Client: My target is the UPF0235 protein ENS88_08185 from a Limisphaerales bacterium, possibly just one domain of it, and my binder is an antibody Fv. How does the starting design sit?

Target sequence: MKCLIPTSNGVLLKLKVQPRASKNQIVGLHGDYLRLRINAPPCENAANEALIEYLSEVLQCPKSRLSIVHGHKSSIKTLSITNMDLDHISSILESQISSK

Starting design: VH: QVQLVESGGGVAQPGRSLRLSCAASGFTFGRRRMHWVRQAPGKGLEWVAGISPQGLEKYYTDSVKGRFTISRDNSRSTLYLDINSLRAEDTAVYYCARKYSGPEGLYLDLWGLGTLVTVSS VL: DIQVTQSPSSLSAFVGDRVTITCRASQGINSYFNWYQQKPGRAPKLLISSTSNLQRGVPSRFTASGSGTHFTLTISSLQPEDFATYYCQQIDYWSGSAFGGGTKVDIK

Predicted structure:
Amino acid sequence: MKCLIPTSNGVLLKLKVQPRASKNQIVGLHGDYLRLRINAPPCENAANEALIEYLSEVLQCPKSRLSIVHGHKSSIKTLSITNMDLDHISSILESQISSK
Amino acid sequence: QVQLVESGGGVAQPGRSLRLSCAASGFTFGRRRMHWVRQAPGKGLEWVAGISPQGLEKYYTDSVKGRFTISRDNSRSTLYLDINSLRAEDTAVYYCARKYSGPEGLYLDLWGLGTLVTVSS
Amino acid sequence: DIQVTQSPSSLSAFVGDRVTITCRASQGINSYFNWYQQKPGRAPKLLISSTSNLQRGVPSRFTASGSGTHFTLTISSLQPEDFATYYCQQIDYWSGSAFGGGTKVDIK
Repeated sequence: MKCLIPTSNGVLLKLKVQPRASKNQIVGLHGDYLRLRINAPPCENAANEALIEYLSEVLQCPKSRLSIVHGHKSSIKTLSITNMDLDHISSILESQISSK
Repeated sequence: QVQLVESGGGVAQPGRSLRLSCAASGFTFGRRRMHWVRQAPGKGLEWVAGISPQGLEKYYTDSVKGRFTISRDNSRSTLYLDINSLRAEDTAVYYCARKYSGPEGLYLDLWGLGTLVTVSS
Repeated sequence: DIQVTQSPSSLSAFVGDRVTITCRASQGINSYFNWYQQKPGRAPKLLISSTSNLQRGVPSRFTASGSGTHFTLTISSLQPEDFATYYCQQIDYWSGSAFGGGTKVDIK
């Protein structure tokens, strides 16, 4: 899953985010990105907070392990995930894509 | 105990099909990337195929594309390799292997003992 | 496909000899380079990961280095238990892998 990049203390997740969706949804893979739809207005804080909350629920980890490290104002974002291994994250995200 | 056990090898005629199985135990199978590696008698290791933890992504060496299918059943902790249109050059011991993907590297950290496929007329 | 070549294909050496095995590999983003040892009738065993990282329990006489497309494994003083076949491997996170053709190290 090319959207995942391992780091010394976790994983970076490359995202393409579409706000103003009717529901939060992992759409699928697109090149080096995981595509997401987020039920939030397109303003930075609301979309970013909704994104963090959604992925916290999907990954079943505390929000404190998740932070946006690049692309706060962009549809192309990089999320840092700490204390969670690559294959576990990959497995969860694949399950979300396959269950559609 | 953490292990991989291959089965389904045997003698087959060219043009026929065979299914190899790899039973995994002692670890969370659905979280791990899995691979098939083969070794012809007296020859070196050849990577054949790989599959992502839930089977979304599959990769093959060029010589087997279109003939081999890698798959997995996570509810049975089992990896498969379907070998179609068998050729003499497919004669090998087939190993099942588990991939480690972490901060200290990428490598195959667990191997089975292999199952022999012999393709002969 | 990833391509890896390995030399020599075989060598004979005395106990105590220094041996060097060479691989040339494709470059790739997020590629890693490993070395494995295989004894007859056994599955391969990882010796060195990520170009030079010695695995737990592997003797310090094993060293490896490399960059770009050129990689080496060195055994500084060959021991009786080191007679085996050695394989290099290039591996990516999200694509396939390739092994070198192997180097059989025999006792002289």

Consultant: The heavy chain (HC) lies along the target helix running from Leu86 to Ser98, with polar contacts to Asp87, His88, Ser90, Ser91 and Glu94. The light chain (LC) sets aromatic residues against the target's N-terminal stretch and Leu86. Numbering is sequential along each chain, not by an antibody scheme. All structures and outcomes here are computational predictions, with no assay behind them.

Client: With that design as the baseline, what does LC Trp94→Ser do?

Consultant: This CDR-L3 tryptophan rests against target Met1, Lys2, Leu4 and Leu86. Predicted binding is much weaker after the swap, and the variant has no reliable placement. Serine is probably too small and polar to cover that largely nonpolar patch.

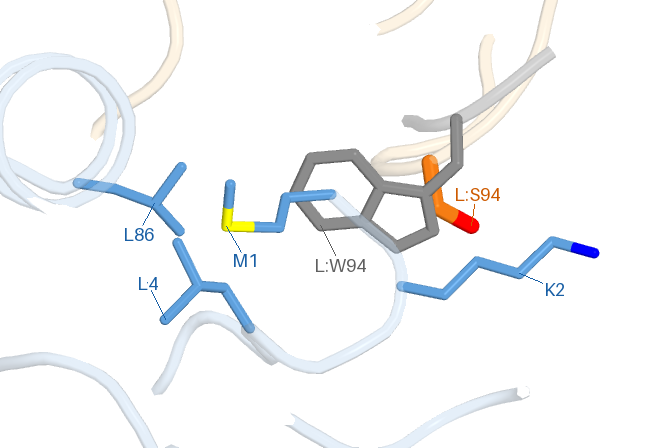
LC Trp94→Ser beside target Met1, Lys2, Leu4 and Leu86, with the old side chain gray, the new one orange and target residues blue. Throughout, dashed lines are the polar contacts of just the one model drawn; the description keeps to bonds found in a majority of the models.

Client: What about HC Gln54→Asp + Ser101→Thr?

Consultant: Gln54, in CDR-H2, hydrogen-bonds to target Ser91 and, through its backbone, Glu94. Ser101, in CDR-H3, only grazes target Leu86 and Asp87. The variant ranks far worse, and its position is uncertain. Aspartate may be repelled by Glu94, though either swap could contribute.

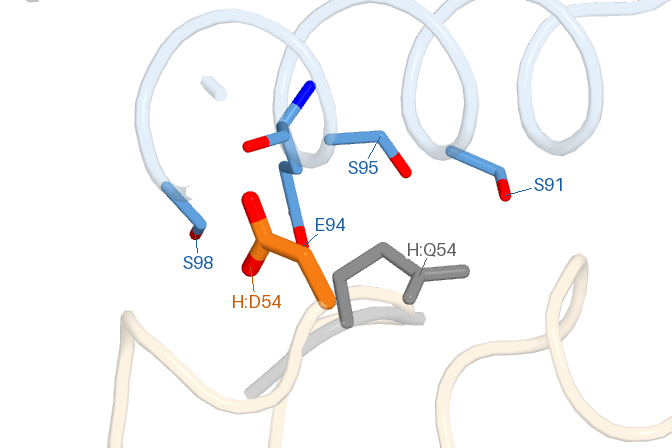
HC Gln54→Asp, laid onto the baseline's pose, near target Ser91, Glu94, Ser95 and Ser98.

Client: And LC Tyr93→Trp?

Consultant: The CDR-L3 tyrosine leans on target Pro6 and Leu86. The modelled interface deteriorates sharply, leaving no dependable pose. Aromatic rings often pair well with proline, but the bulkier indole may not fit here.

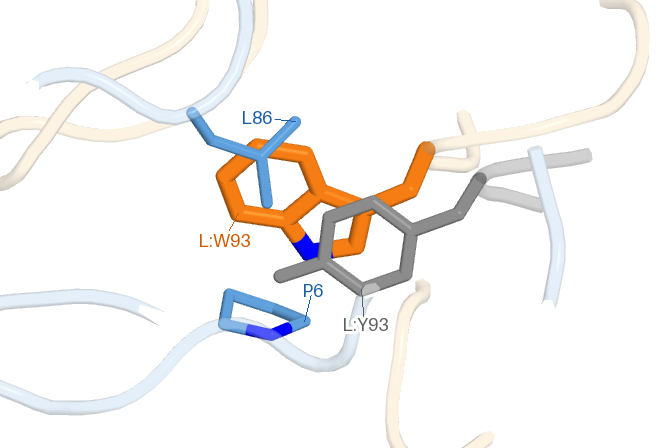
LC Tyr93→Trp next to target Pro6 and Leu86.

Client: How does HC Arg33→Gly fare?

Consultant: Arg33, in CDR-H1, donates a hydrogen bond to target Ser90. The variant ranks worse and cannot be placed with confidence. Glycine presumably gives up both that bond and a positive charge useful near an acidic helix.

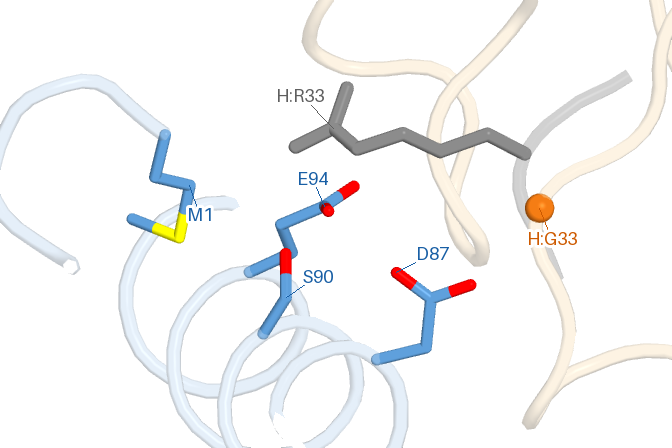
HC Arg33→Gly with target Met1, Asp87, Ser90 and Glu94.

Client: Suppose we combine HC Ser101→Asn + HC Pro103→Gly + LC Tyr93→Phe.

Consultant: Ser101 brushes target Leu86 and Asp87, Pro103 in CDR-H3 touches target Ser8, and Tyr93 covers target Pro6 and Leu86. The combination is predicted to be very damaging. With no trustworthy pose, the contacts cannot say which swap matters.

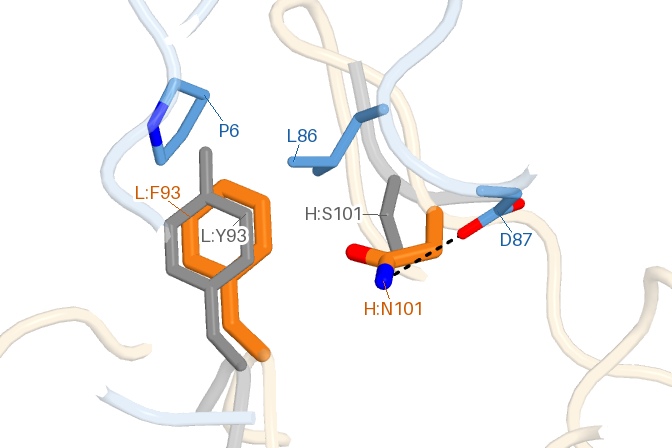
HC Ser101→Asn and LC Tyr93→Phe around target Pro6, Leu86 and Asp87.

Client: What happens with HC Gly30→Ala + Arg33→Ile?

Consultant: In CDR-H1, the Gly30 backbone bonds to target Ser91, and Arg33 to target Ser90. Predicted binding is far weaker, and no convincing arrangement emerges. Isoleucine cannot supply arginine's charge or hydrogen bond, and alanine may constrain the loop, but their shares are unknown.

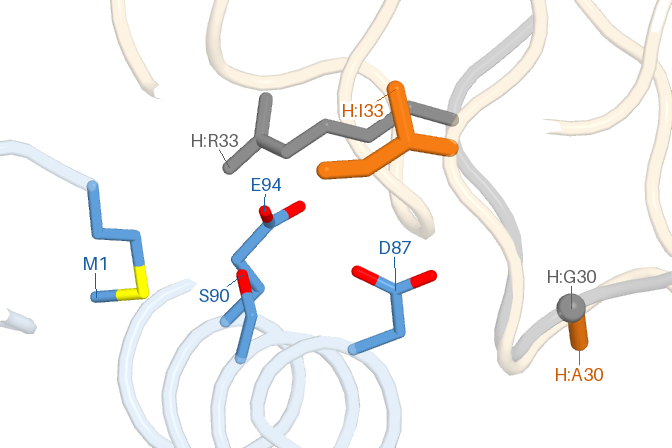
HC Gly30→Ala and Arg33→Ile near target Met1, Asp87, Ser90 and Glu94.

Client: How about HC Arg31→Tyr + Ser101→Asn?

Consultant: Arg31, in CDR-H1, lies against target His88 and hydrogen-bonds to it, while Ser101 hardly reaches the target. This variant ranks better and becomes the baseline. Tyr31 keeps both interactions with His88, and Asn101 meets target Asp87 with a hydrogen bond. HC Arg33 also settles against Asp87, and the HC Gly55 and Leu56 backbones bond to target Glu94. A closer fit along the helix is plausible, though neither swap can take sole credit.

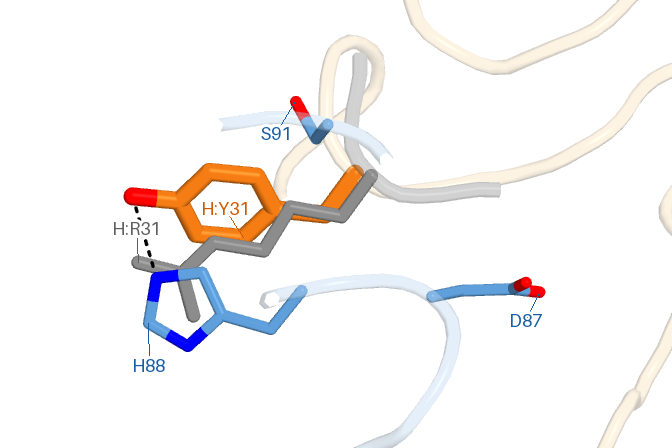
HC Arg31→Tyr beside target Asp87, His88 and Ser91.

Client: From there, what of HC Lys99→Arg + Pro103→Gly + Gly105→Glu?

Consultant: None of these CDR-H3 residues holds a steady target contact in the baseline. The modelled interface improves, so all three swaps carry forward. Arg99 forms a salt bridge with target Asp87, Gly103 skims target Thr7 and Ser8, and Glu105 makes no lasting contact. HC Asn101 gains a bond to the Asp87 backbone and HC Glu104 reaches Ser8, while HC Arg33 lets go of Asp87 and Ser90. Arginine's longer reach may help it take over at Asp87, but the loop could also be reshaped.

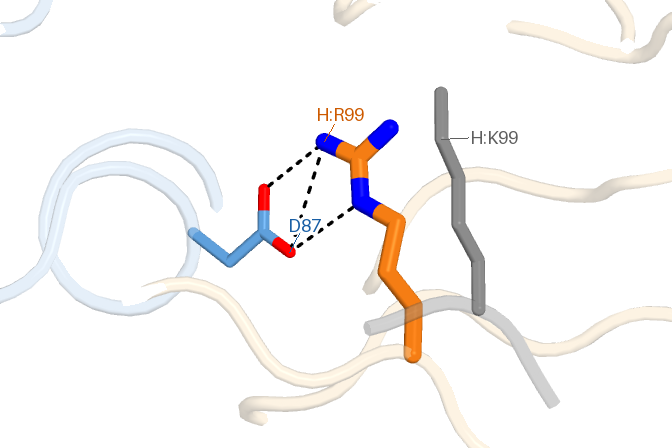
HC Lys99→Arg with target Asp87.

Client: What do you expect from HC Gly30→Tyr + Leu56→Tyr?

Consultant: The Gly30 backbone bonds to target Ser91, and Leu56, in CDR-H2, nestles against target Glu94 and Ile97. The pair ranks far worse. Tyr30 makes only glancing contact with Ser91, and Tyr56 trades Ile97 for a hydrogen bond to target Ser98. HC Arg33 regains a salt bridge to target Asp87, while HC Asn101 loses its bond to that residue's backbone. The new polar contacts apparently cannot repay the losses.

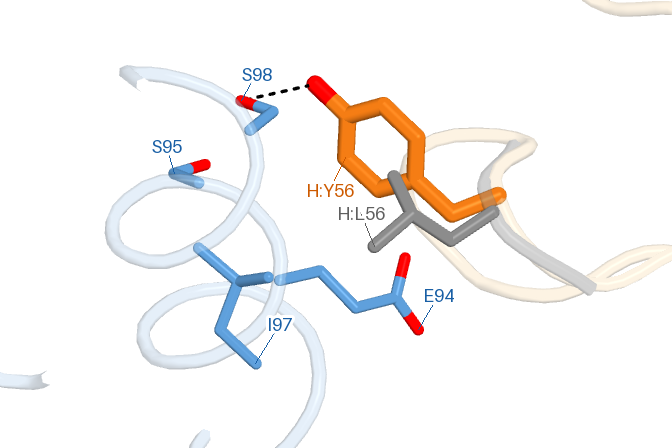
HC Leu56→Tyr among target Glu94, Ser95, Ile97 and Ser98.

Client: And HC Gly103→Arg + Glu104→Ile?

Consultant: Gly103 lightly touches the target's Thr7 and Ser8 loop, and Glu104 rests on it. Predicted binding is weaker. Arg103 bonds to that loop's backbone and reaches target Gly10 and Val11, but Ile104 scarcely touches it. HC Arg33 bridges to target Asp87, and the HC Leu56 backbone bonds to target Glu94. Those gains leave the decline poorly explained, although isoleucine may suit a polar loop badly.

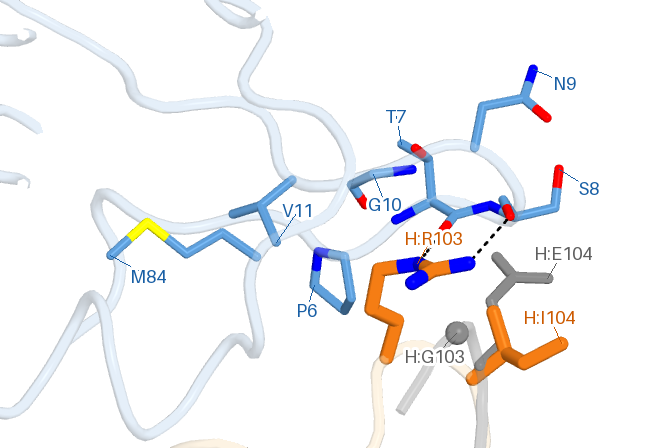
HC Gly103→Arg and Glu104→Ile along the target stretch from Pro6 to Val11, with Met84.

Client: What if we make HC Asn101→Ser, restoring the starting residue?

Consultant: Asn101 sits against target Asp87 and bonds to its backbone. The swap is predicted to be highly advantageous and joins the baseline. Serine keeps those contacts and adds hydrogen bonds to the side chains of target Asp85 and Asp87, while LC Trp94 gains one to the target Leu4 backbone. A small hydroxyl seems to fit between the aspartates. Serine only grazed the target at the start, so its value probably depends on the intervening swaps.

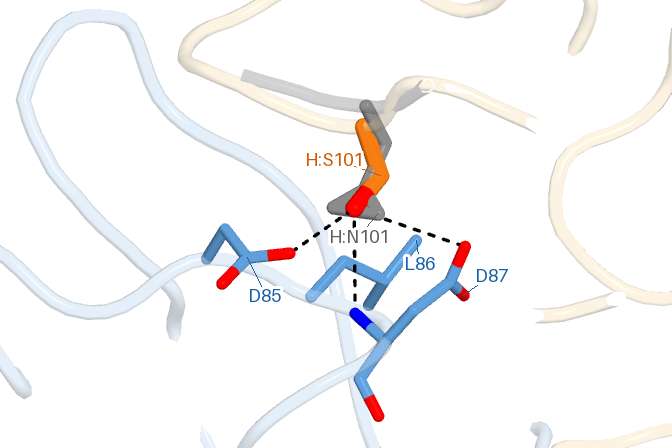
HC Asn101→Ser facing target Asp85, Leu86 and Asp87.

Client: Where does HC Leu56→Glu land?

Consultant: Leucine contacts target Glu94 and Ile97. With glutamate, the modelled interface deteriorates greatly. Only the Glu94 contact remains, and HC Ser101 loses its bond to target Asp85. The likely cost is replacing a hydrophobic partner for Ile97 with a negative charge beside another.

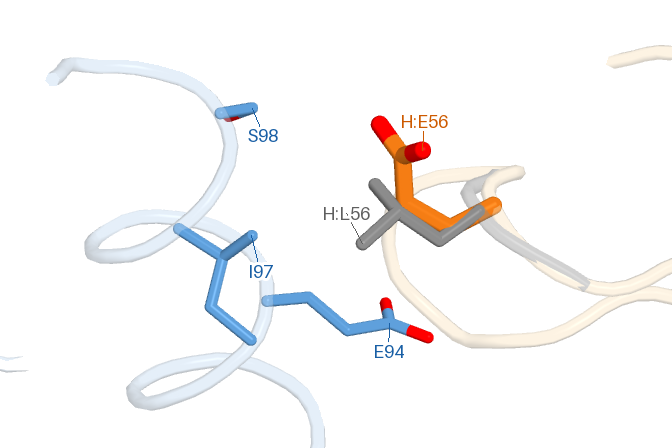
HC Leu56→Glu near target Glu94, Ile97 and Ser98.

Client: What about HC Ser101→Thr?

Consultant: Serine bonds to both target aspartates, Asp85 and Asp87. Threonine ranks worse. It retains the bonds to Asp85 and the Asp87 backbone but loses the one to the Asp87 side chain, even as LC Trp94 picks up target Pro6. The extra methyl may turn the hydroxyl from its best orientation.

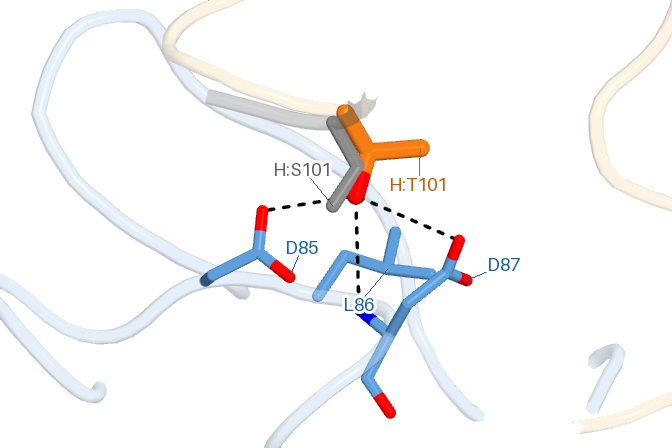
HC Ser101→Thr with target Asp85, Leu86 and Asp87.

Client: And HC Glu104→Asp?

Consultant: Glu104 lies on target Thr7 and Ser8 and bonds to the Ser8 backbone. Predicted binding weakens. Aspartate still touches both, but a backbone-to-backbone bond with Thr7 replaces the Ser8 bond. Since the charge is unchanged, reach probably matters.

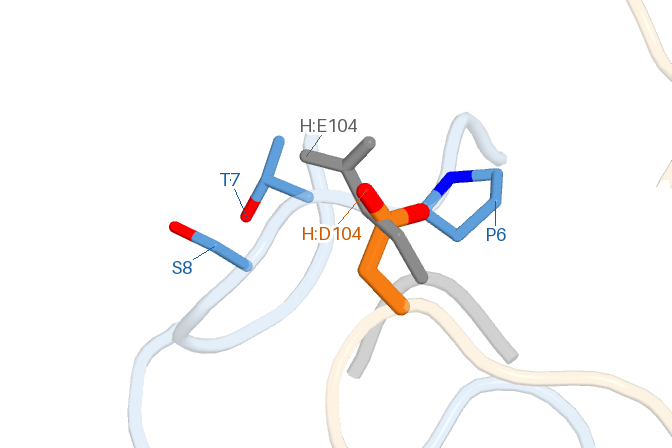
HC Glu104→Asp beside target Pro6, Thr7 and Ser8.

Client: How does HC Ser101→Glu compare?

Consultant: The serine again starts out bonded to target Asp85 and Asp87. This swap is predicted to be severely damaging, with no settled pose. A larger, negative side chain between aspartates would likely bring both crowding and repulsion.

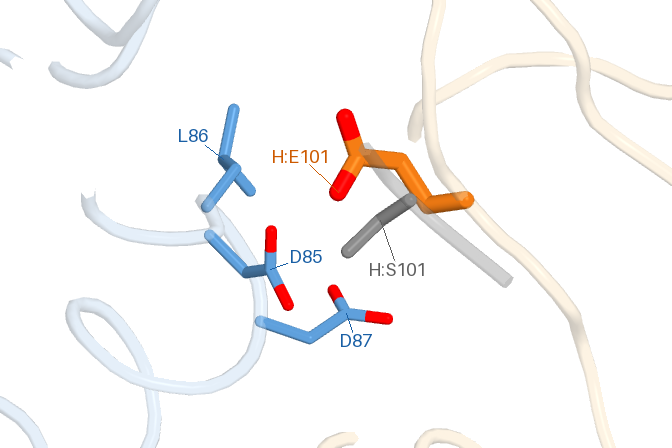
HC Ser101→Glu near target Asp85, Leu86 and Asp87.

Client: What does LC Tyr93→Phe do alone?

Consultant: In this baseline the tyrosine rests on target Pro6. The variant ranks better and becomes the new baseline. Phenylalanine keeps the same contact, so the contacts don't explain the gain; perhaps the hydroxyl is costly to bury. Each swap in the earlier, damaging trio containing Phe93 has now appeared in an improved variant, which suggests that context matters.

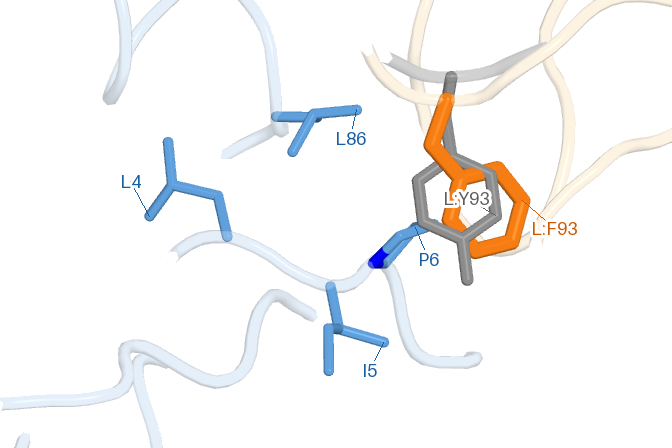
LC Tyr93→Phe with target Leu4, Ile5, Pro6 and Leu86.

Client: Consider HC Ser52→Arg + Gln54→Leu + Leu56→Asp.

Consultant: All three CDR-H2 residues hydrogen-bond to target Glu94, Gln54 and Leu56 through their backbones. Gln54 also bonds to target Ser91, and Leu56 touches target Ile97. Predicted binding is much weaker, and the placement is unreliable. Arginine may be too large, leucine lacks glutamine's amide, and aspartate would face Glu94, so any could be responsible.

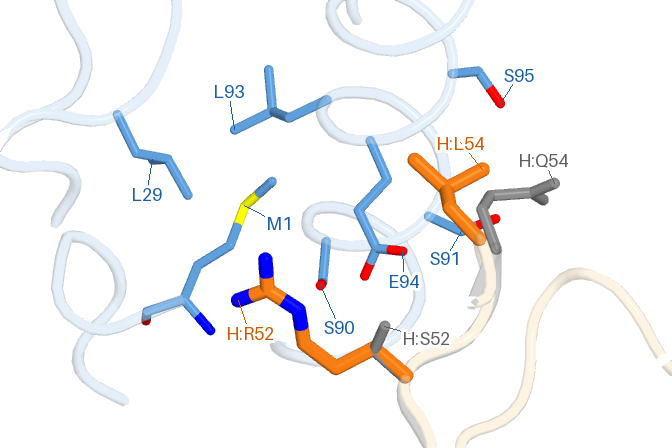
HC Ser52→Arg and Gln54→Leu, laid onto the baseline's pose, near target Met1, Ser90, Ser91 and Glu94.

Client: And HC Gln54→Leu + HC Ser101→Tyr + LC Phe93→Val?

Consultant: Gln54 holds target Ser91 and Glu94, Ser101 the target aspartates, and Phe93 target Pro6. The variant ranks far worse, with no credible pose. Losing an amide, enlarging the serine and removing a ring are all plausible causes that cannot be separated here.

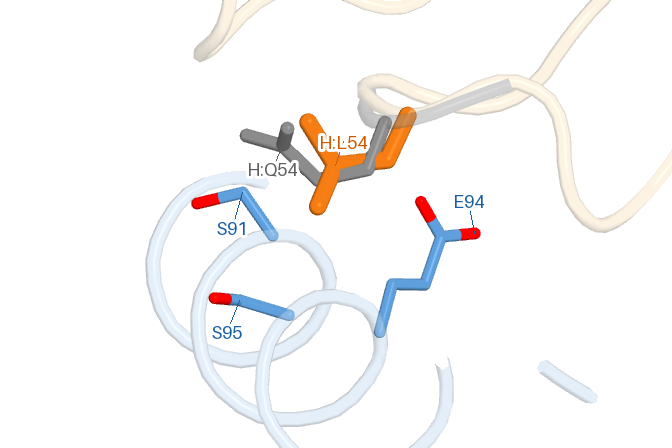
HC Gln54→Leu beside target Ser91, Glu94 and Ser95.

Client: Which design is best overall?

Consultant: The one carrying HC Arg31→Tyr + Lys99→Arg + Pro103→Gly + Gly105→Glu and LC Tyr93→Phe, with HC position 101 back at serine. It ranks far better than the start, and its modelled interface is confident.

Final design: VH: QVQLVESGGGVAQPGRSLRLSCAASGFTFGYRRMHWVRQAPGKGLEWVAGISPQGLEKYYTDSVKGRFTISRDNSRSTLYLDINSLRAEDTAVYYCARRYSGGEELYLDLWGLGTLVTVSS VL: DIQVTQSPSSLSAFVGDRVTITCRASQGINSYFNWYQQKPGRAPKLLISSTSNLQRGVPSRFTASGSGTHFTLTISSLQPEDFATYYCQQIDFWSGSAFGGGTKVDIK

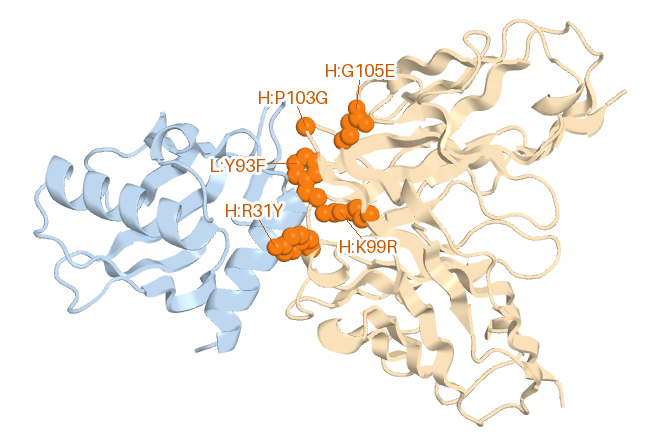
The whole final complex, with the target pale blue, the binder pale orange and side chains that differ from the start as orange spheres.

Client: So what does this target want from a binder?

Consultant: At target Asp85 and Asp87, the predictions favor a small hydrogen-bond donor, HC Ser101, with the positive HC Arg99 nearby. Along the helix, the preferred design sets HC Tyr31 against target His88, uses HC Gly30, Ser52 and Gln54 to bond to target Ser91 and Glu94, and gives target Ile97 the hydrophobic HC Leu56. At the target's N-terminus, the predictions favor the large ring of LC Trp94, the plain ring of LC Phe93 on Pro6, and the reach of HC Glu104 toward Thr7 and Ser8.

They disfavor new acidic residues facing the target's aspartates or Glu94, anything larger than serine at HC 101 in the finished loop, tryptophan at LC 93, and stripping the side chain from LC Trp94 or, at least in the starting design, HC Arg33. Extra contacts alone do not ensure a better ranking, so judge each swap in the design that will carry it.